# Shaping a minibinder against a DUF4325 domain

The target is a DUF4325 domain-containing protein from a Chloroflexota bacterium.

Target sequence: MDIALQAEPLYKDGSRSAGAQFAARLMAYLSESPDNRVVIDFSGVRTLGTGFADEAFGRLFLRLGAATFLSQLTFSNATRTVAASIDRAITMRVDSGASPEQFNNKVDS

Starting binder, 84 residues: MSKEEKLKKFKELYEEAYEVLKKKMKKYEEEPEDPDDPPLSDDLVQLLMVYAITRALLKHNGLSDEDMDVLIEKLEERKEALEQ

Here is the predicted structure of the unmutated complex.
Amino acid sequence: MDIALQAEPLYKDGSRSAGAQFAARLMAYLSESPDNRVVIDFSGVRTLGTGFADEAFGRLFLRLGAATFLSQLTFSNATRTVAASIDRAITMRVDSGASPEQFNNKVDS
Amino acid sequence: MSKEEKLKKFKELYEEAYEVLKKKMKKYEEEPEDPDDPPLSDDLVQLLMVYAITRALLKHNGLSDEDMDVLIEKLEERKEALEQ
Repeated sequence: MDIALQAEPLYKDGSRSAGAQFAARLMAYLSESPDNRVVIDFSGVRTLGTGFADEAFGRLFLRLGAATFLSQLTFSNATRTVAASIDRAITMRVDSGASPEQFNNKVDS
Repeated sequence: MSKEEKLKKFKELYEEAYEVLKKKMKKYEEEPEDPDDPPLSDDLVQLLMVYAITRALLKHNGLSDEDMDVLIEKLEERKEALEQ
């Protein structure tokens, strides 16, 4: 399944609720079979609204988990800004679910 | 297959991925951000995403064996694609 995000009605809506609906549709499809693949094409997309990105990608990641997300979902034609927005959305959702405990094995970023 | 050896390999791959990304992203540090910046290459975006997810999960205790296996595979795959 190839999705031209700029043309998607839910992206054009751009609300947080639209992001949640977009995530729900992707999750339903990606969870049906490990053979289902989605490519999201960001051509023409300059920015993602913070609420839309949080729900569309941050929540999606939490629901799918890393294995499904990385194996069945890919991104194309993303700018620095778009890639950073997705990174931030995933990171903030993962941090929200995290214990305040520190990880003993350090990895510098 | 020792869990300790797998974790050590994982950390080495993670650090190697950081160095590859640092090198590939260096040219973008020289340019001011522009809302009309062109897309990054697809291979670079994929490695950025795998790296970002790995970094986020490492801040948590309890990285599962399944997650680590997938992350090792994806870090190797995406890093190799950029090291032409």

All structures and outcomes here are computed, not measured in an experiment.

The binder's second helix forms the middle of the interface. Its V45, M49, I53 and A56 cover a largely hydrophobic stretch of the target that includes F61, F69, L70, F75, I86, I90 and V94. Alongside, binder R55 and K59 form salt bridges with target D87 and D95. The binder's first helix and the loop after it surround target R80, while its third helix rests against target A67 and L70.

Each round mutates the template, meaning the best design so far, and is compared with it. Mutations always refer to the binder.

## Round 1: L58I/E66R/R78N

Binder L58 and E66 make no lasting target contact, and R78 only grazes target T74. Would this variant outcompete the template?

Result: No, it is predicted to lose. R66 reaches target A67, but I58 and N78 make no steady contact, and binder K74 leaves target L70. The third helix may sit less well. The starting design remains the template.

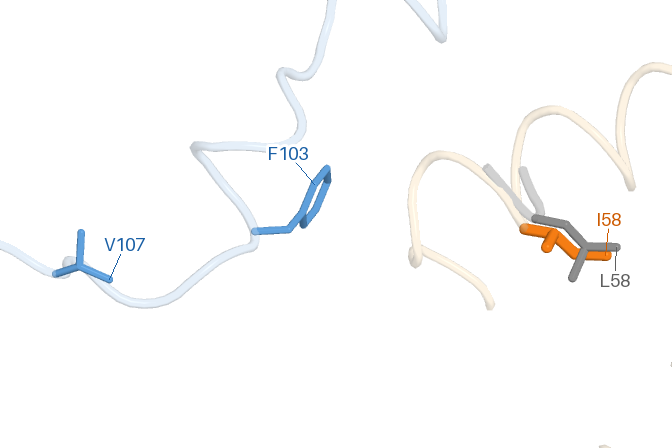
L58I near target F103 and V107, with the old side chain gray, the new one orange and target residues blue. The close-ups each come from a single predicted structure, whose polar contacts are dashed; a bond that most other predictions lack is treated as absent in the text.

## Round 2: D42E/L58K/N61D

Binder D42 lies against target S76 and hydrogen-bonds to the backbone of target N77. L58 and N61 have no stable partner. Do these mutations make the association less stable?

Result: No, modelled stability is about the same, and the template stays. The longer E42 only skims target T74, F75 and S76, while K58 and D61 remain unengaged. The aspartate's hydrogen bond seems dispensable here.

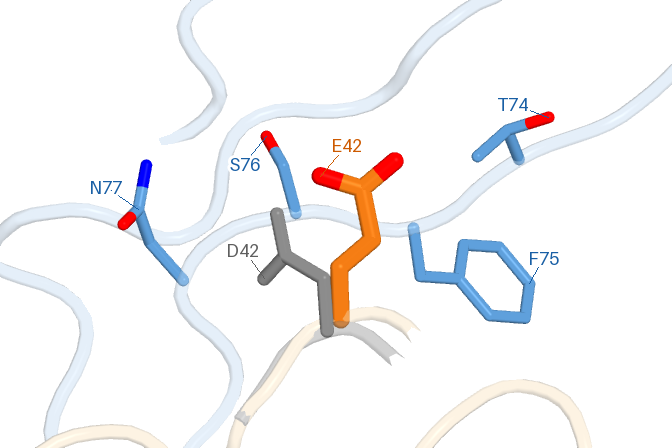
D42E beside target T74, F75, S76 and N77.

## Round 3: P38V/E66L

Binder P38 brushes target T79, and E66 has no regular contact. What is the likely effect?

Result: Likely no real change in predicted binding, so neither is kept. V38 stays peripheral and L66 finds no partner. Binder Y28 and D37 lose polar links to target R80, but P35 meets R80 and D36 bonds to target T81, perhaps an even trade.

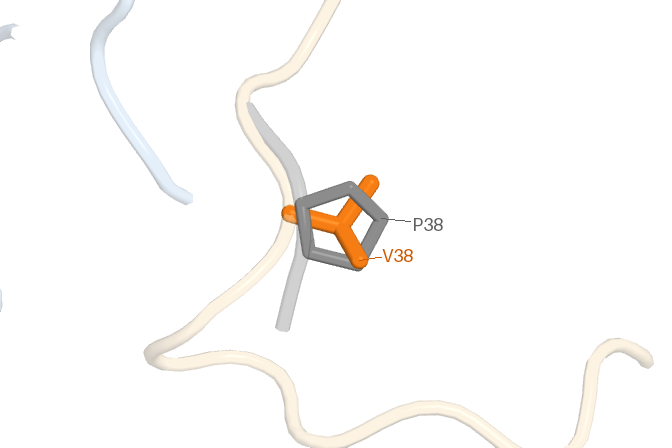
P38V, with no target residue close enough to be drawn.

## Round 4: E33G/H60K/L71M

Binder H60 hydrogen-bonds to the backbone of target V94 and leans on V94 and A98. Binder E33 and L71 lightly touch target R80 and L70, respectively. Would this variant beat the template?

Result: No, it would be expected to lose, and it is dropped. M71 settles against target L70, but G33 and K60 hold no contact, and binder K59 loses its salt bridge to target D95. The end of the second helix has plausibly come loose.

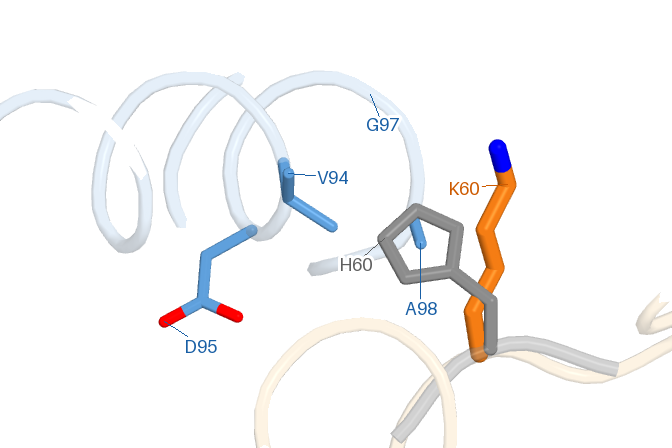
H60K near target V94, D95, G97 and A98.

## Round 5: A56F/L58M

Binder A56 sits against target V94, while L58 has no lasting contact. Is the association less stable with this pair?

Result: No, computed stability is about level, and the template stands. F56 reaches target F61 and L62 in place of V94, M58 stays unengaged, and binder E66 meets target A67. There appears to be room for a ring, though it may just swap one hydrophobic contact for another.

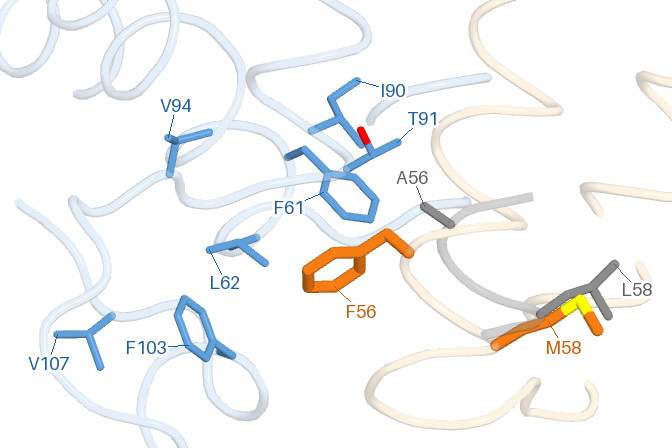
A56F/L58M with target F61, L62, I90, T91, V94, F103 and V107.

## Round 6: P38E/Q46F

Binder P38 is at the fringe of target T79, and Q46 hydrogen-bonds to the backbone of target F75. How is binding likely to respond?

Result: A large loss is predicted, and the pair is discarded. E38 stays marginal. F46 lies against target L70, which binder K74 no longer contacts, and a new bond from binder H60 to target D95 does not compensate. Phenylalanine's side chain cannot replace the glutamine's hydrogen bond, a likely cost, although the extra charge at 38 could also contribute.

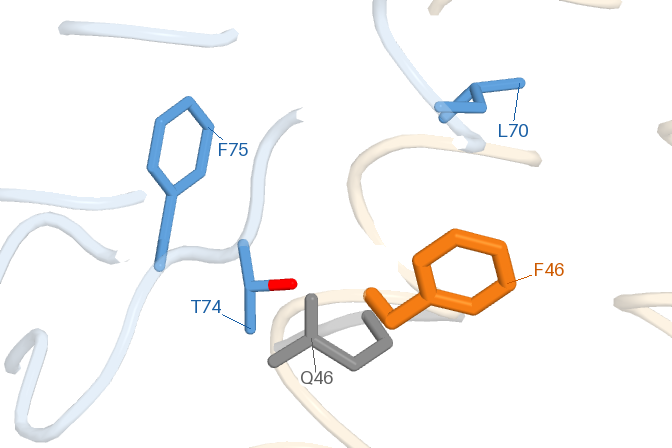
Q46F beside target L70, T74 and F75.

## Round 7: M49I/K59R

Binder M49 nestles among target F75, A83 and I86, and K59 pairs with target D95. Would this variant outcompete the template?

Result: Yes, it is predicted to win, and it becomes the template. I49 keeps target F75 and I86, R59 keeps the salt bridge, and binder H60 now also hydrogen-bonds to D95. A less flexible hydrophobic side chain and fuller polar contact around D95 could each help, but their shares cannot be separated.

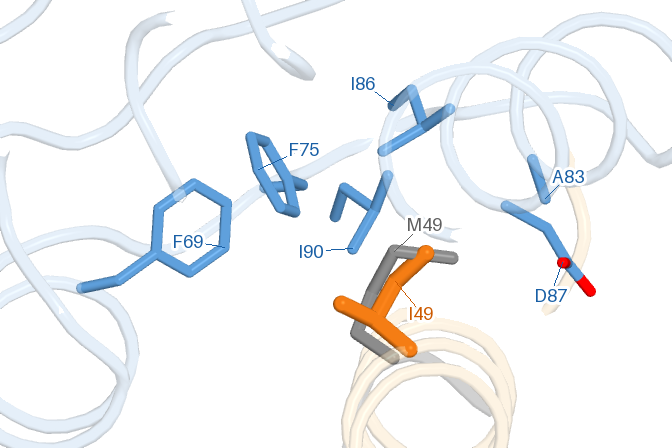
M49I among target F69, F75, A83, I86, D87 and I90.

## Round 8: A56V/G62I/R78Y

Binder A56 contacts target V94, G62 has no steady partner, and R78 skims target T74. Do these mutations destabilize the association?

Result: No, the modelled association becomes more stable, and all three enter the template. V56 spans target T91 and V94, while I62 and Y78 only brush target V94 and T74. Binder D67 and L71 also gain contact with target A66 and L70. Valine may fill space that alanine left empty, though the gain belongs to the set.

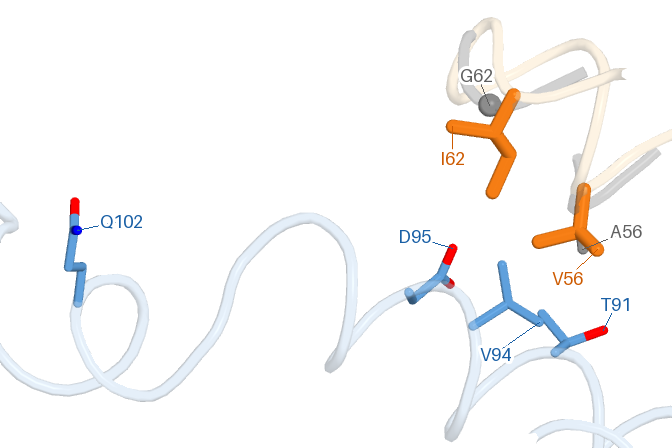
A56V/G62I near target T91, V94, D95 and Q102.

## Round 9: H60M/E66F

In this template, binder H60 hydrogen-bonds to target D95 and touches A98, and binder E66 rests on target A67. What is the likely effect?

Result: Likely a loss in predicted binding, so the template is unchanged. F66 keeps target A67, and M60 finds target V94, P100 and F103 but gives up the bond to D95. Nearby packing rearranges too. The new hydrophobic contacts apparently do not make up for the histidine's polar one.

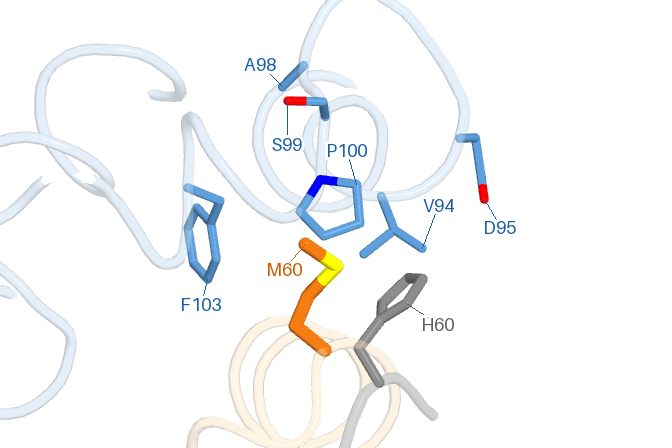
H60M with target V94, D95, A98, S99, P100 and F103.

## Round 10: P38S/L40T/L57R

Binder L40 forms a backbone-to-backbone hydrogen bond with target A78 and covers T79 and R80. Binder P38 and L57 graze target T79 and A66. Would this variant win against the template?

Result: No, it is predicted to lose by a wide margin and is set aside. T40 keeps the backbone bond but loses target T79. The binder shifts, and its E31, P32 and E33 release target R80. A smaller side chain at 40 may unsettle the loop, and R57 brings a charge near hydrophobic target F61 and L62.

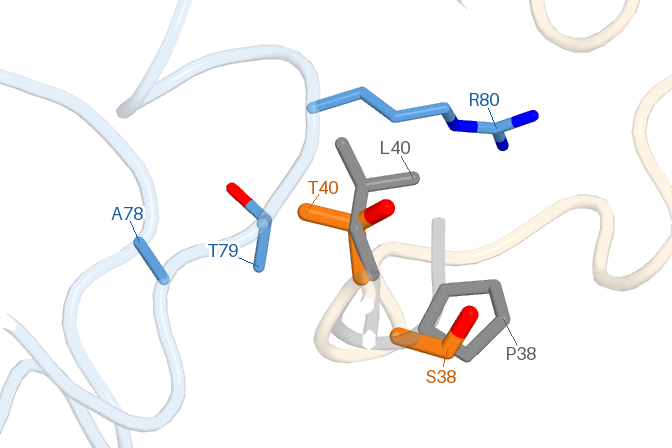
L40T/P38S beside target A78, T79 and R80.

## Round 11: V56P/D67I/K74E

Binder V56 contacts target T91 and V94. Binder D67 touches target A66 and bonds to the backbone of A67, and binder K74 lies along target L70. Does this set weaken the association?

Result: Yes, the computed association is less stable, and the template stays. P56 keeps only target V94, and I67 loses the hydrogen bond. E74 retains target L70, but binder L71 leaves it. Proline lacks the backbone NH that a helix uses, so strain is another possible cause.

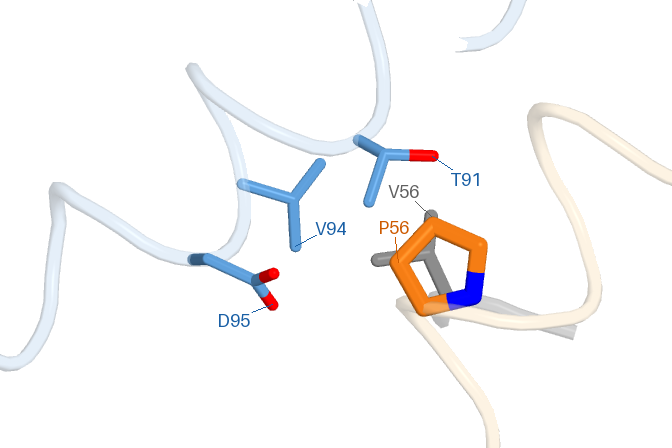
V56P near target T91, V94 and D95.

## Round 12: P39L/V45L

Binder P39 sits against target N77, and V45 against target A78. What should these substitutions do to binding?

Result: A loss is predicted, and neither is kept. Both leucines touch more of the target: L39 adds A78 and T79, and L45 adds F75, S76 and A83. Yet binder E31, P32 and E33 let go of target R80 as binder D37 bonds to target T79 and T81. Added bulk, or the missing proline, may reshape the loop.

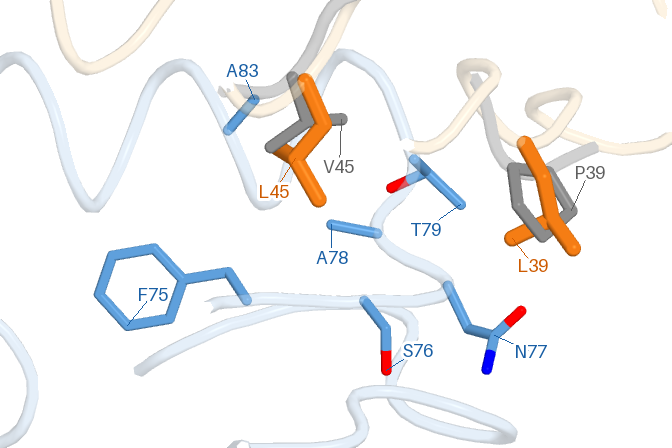
V45L/P39L with target F75, S76, N77, A78, T79 and A83.

## Round 13: L57F/I62E

Binder L57 and I62 make only glancing contact with target A66 and V94, respectively. Would this variant outcompete the template?

Result: No, it is expected to lose, and the template holds. F57 fits against target F61, A66 and V94, while E62 just reaches target A98. These contacts do not explain the decline.

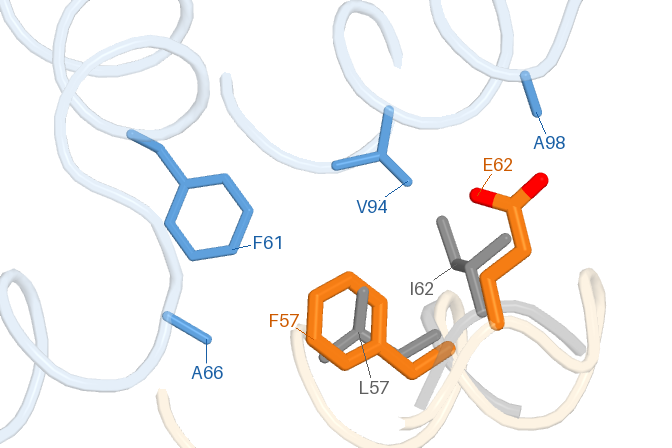
L57F/I62E near target F61, A66, V94 and A98.

## Round 14: E33H/V50I/V56A

Binder E33 lies against target R80, V50 brushes target L70, and V56 covers target T91 and V94. Is the association less stable after these mutations?

Result: Yes, it is modelled as less stable, so they are dropped. I50 stays marginal and A56 loses target T91. H33 leaves target R80, and the backbone bonds from binder E31 and P32 to that arginine disappear. Both the looser loop and the smaller side chain at 56 could contribute.

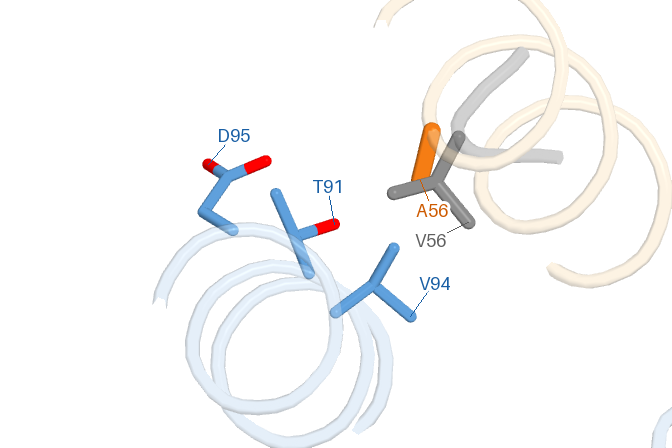
V56A beside target T91, V94 and D95.

## Round 15: E31N/H60L

Binder E31 hydrogen-bonds through its backbone to target R80, and H60 bonds to target D95. What is the likely effect?

Result: Likely a large loss in predicted binding, leaving the template in place. L60 touches target V94 but cannot bond to D95 through its side chain. N31 and binder E33 lose target R80, and binder D36 loses its salt bridge to target R46. Weakening both ends of the interface at once may explain the size of the drop.

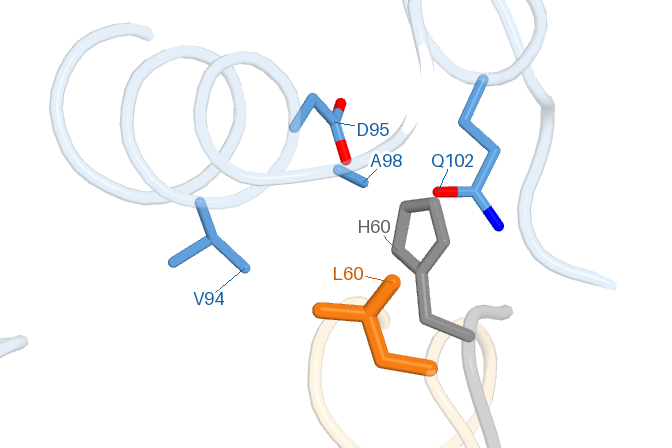
H60L near target V94, D95, A98 and Q102.

## Round 16: M25E/Q46L/I53M

Binder M25 has no steady contact in this template. Q46 bonds to the backbone of target F75, and I53 sits among target F61, F69, L70 and I90. Could this variant outcompete the template?

Result: No, it is predicted to fare far worse and is discarded. No reliable bound arrangement emerges, so new contacts cannot be described. Removing the polar group at 46 and reshaping the central hydrophobic residue are both plausible causes, and M25E cannot be excluded.

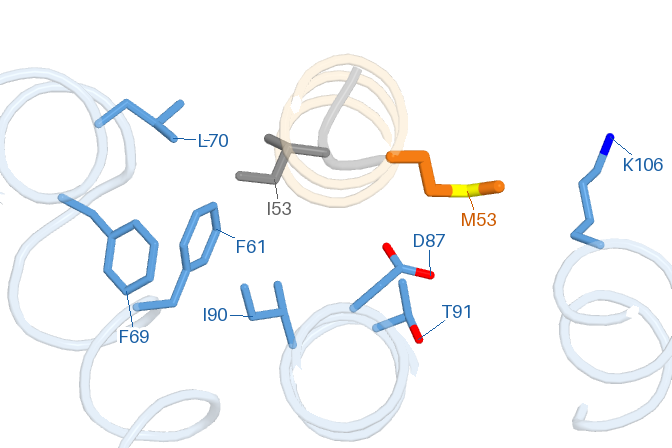
I53M with target F61, F69, L70, D87, I90, T91 and K106.

## Round 17: F10V/E33P

Binder F10, in the first helix, has no lasting target contact, while the loop's E33 rests against target R80. Does this pair make the association less stable?

Result: No, it is predicted to be more stable, and the pair joins the template. V10 remains unengaged, and P33 keeps target R80. Binder V50 gains target L70, while binder D67 and L71 lose some packing. Proline may stiffen the loop in a shape that suits R80, although V10 could act indirectly.

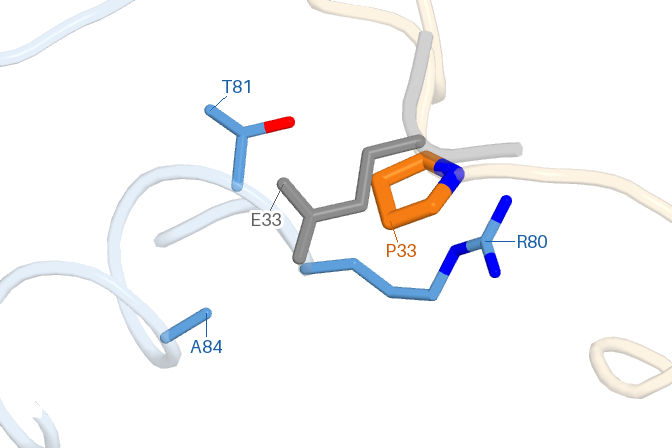
E33P beside target R80, T81 and A84.

## Round 18: M25L/Q46N

Binder M25 now contacts target R80, and Q46 still bonds to the backbone of target F75. How is binding likely to change?

Result: Hardly at all in the prediction, so the template stays. L25 leaves target R80, and binder Y28 loses its backbone bond there. N46 preserves the bond to target F75. Given the heavy losses in variants with phenylalanine or leucine here, this suggests that a hydrogen-bonding side chain matters more than its exact length.

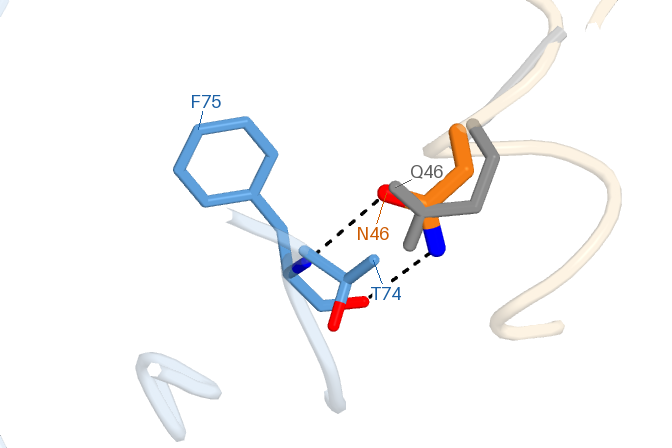
Q46N next to target T74 and F75.

## Round 19: L48M/Y51F

Binder L48 grazes target A83, and Y51 has no regular partner. Would this variant outcompete the template?

Result: Plausibly not; they are predicted to be evenly matched, and the template stands. M48 sits closer against target A83, and F51 remains unengaged. Both conservative swaps seem too peripheral to matter much.

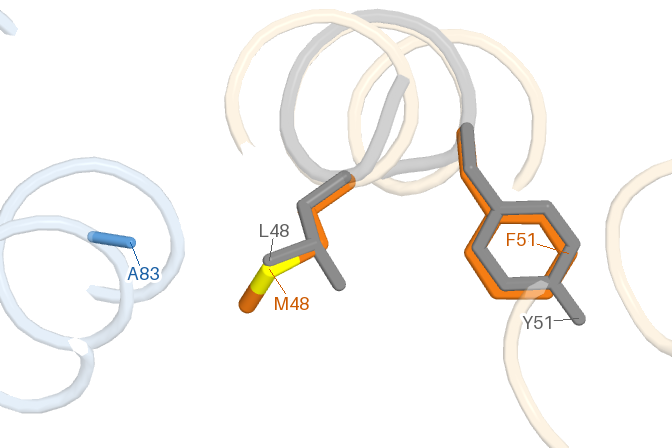
L48M/Y51F near target A83.

## The final design

The best design comes from round 17 and carries F10V/E33P/M49I/A56V/K59R/G62I/R78Y. It is predicted to bind far better than the starting design, with a confidently modelled interface.

Final sequence: MSKEEKLKKVKELYEEAYEVLKKKMKKYEEEPPDPDDPPLSDDLVQLLIVYAITRVLLRHNILSDEDMDVLIEKLEEYKEALEQ

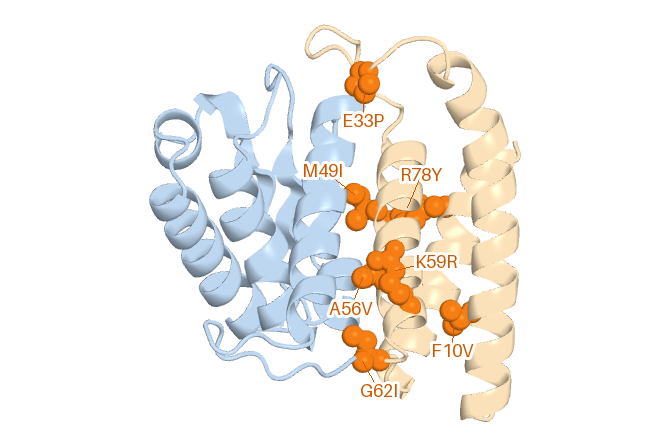
The whole final complex, with the target pale blue, the binder pale orange and side chains that differ from the start as orange spheres.

## What this target wants from a binder

Since mutations came in groups, these preferences are inferences.

The predictions favor a helix with compact, branched hydrophobic side chains at its centre. Binder I49 meets target F75 and I86, binder I53 meets target F61, F69, L70 and I90, and binder V56 meets target T91 and V94. The third helix backs this up along target A67 and L70.

Around that centre, they favor polar partners. Binder 46 suits glutamine or asparagine, bonding to the backbone of target F75. Binder R55 pairs with target D87, and R59 and H60 with target D95. Every variant replacing H60 fares worse.

They also favor a loop that wraps target R80, using backbone bonds from binder 28, 31 and 32, proline at 33 and leucine at 40. Binder D36 and D37 supply the negative charge for target R46 and R80.

The predictions argue against hydrophobic replacements at binder 46 or 60, proline at 56, and changes that pull the loop off target R80. Extra bulk is no dependable gain: larger side chains at binder 39, 45 and 57 touch more of the target, yet those variants are predicted to bind less well.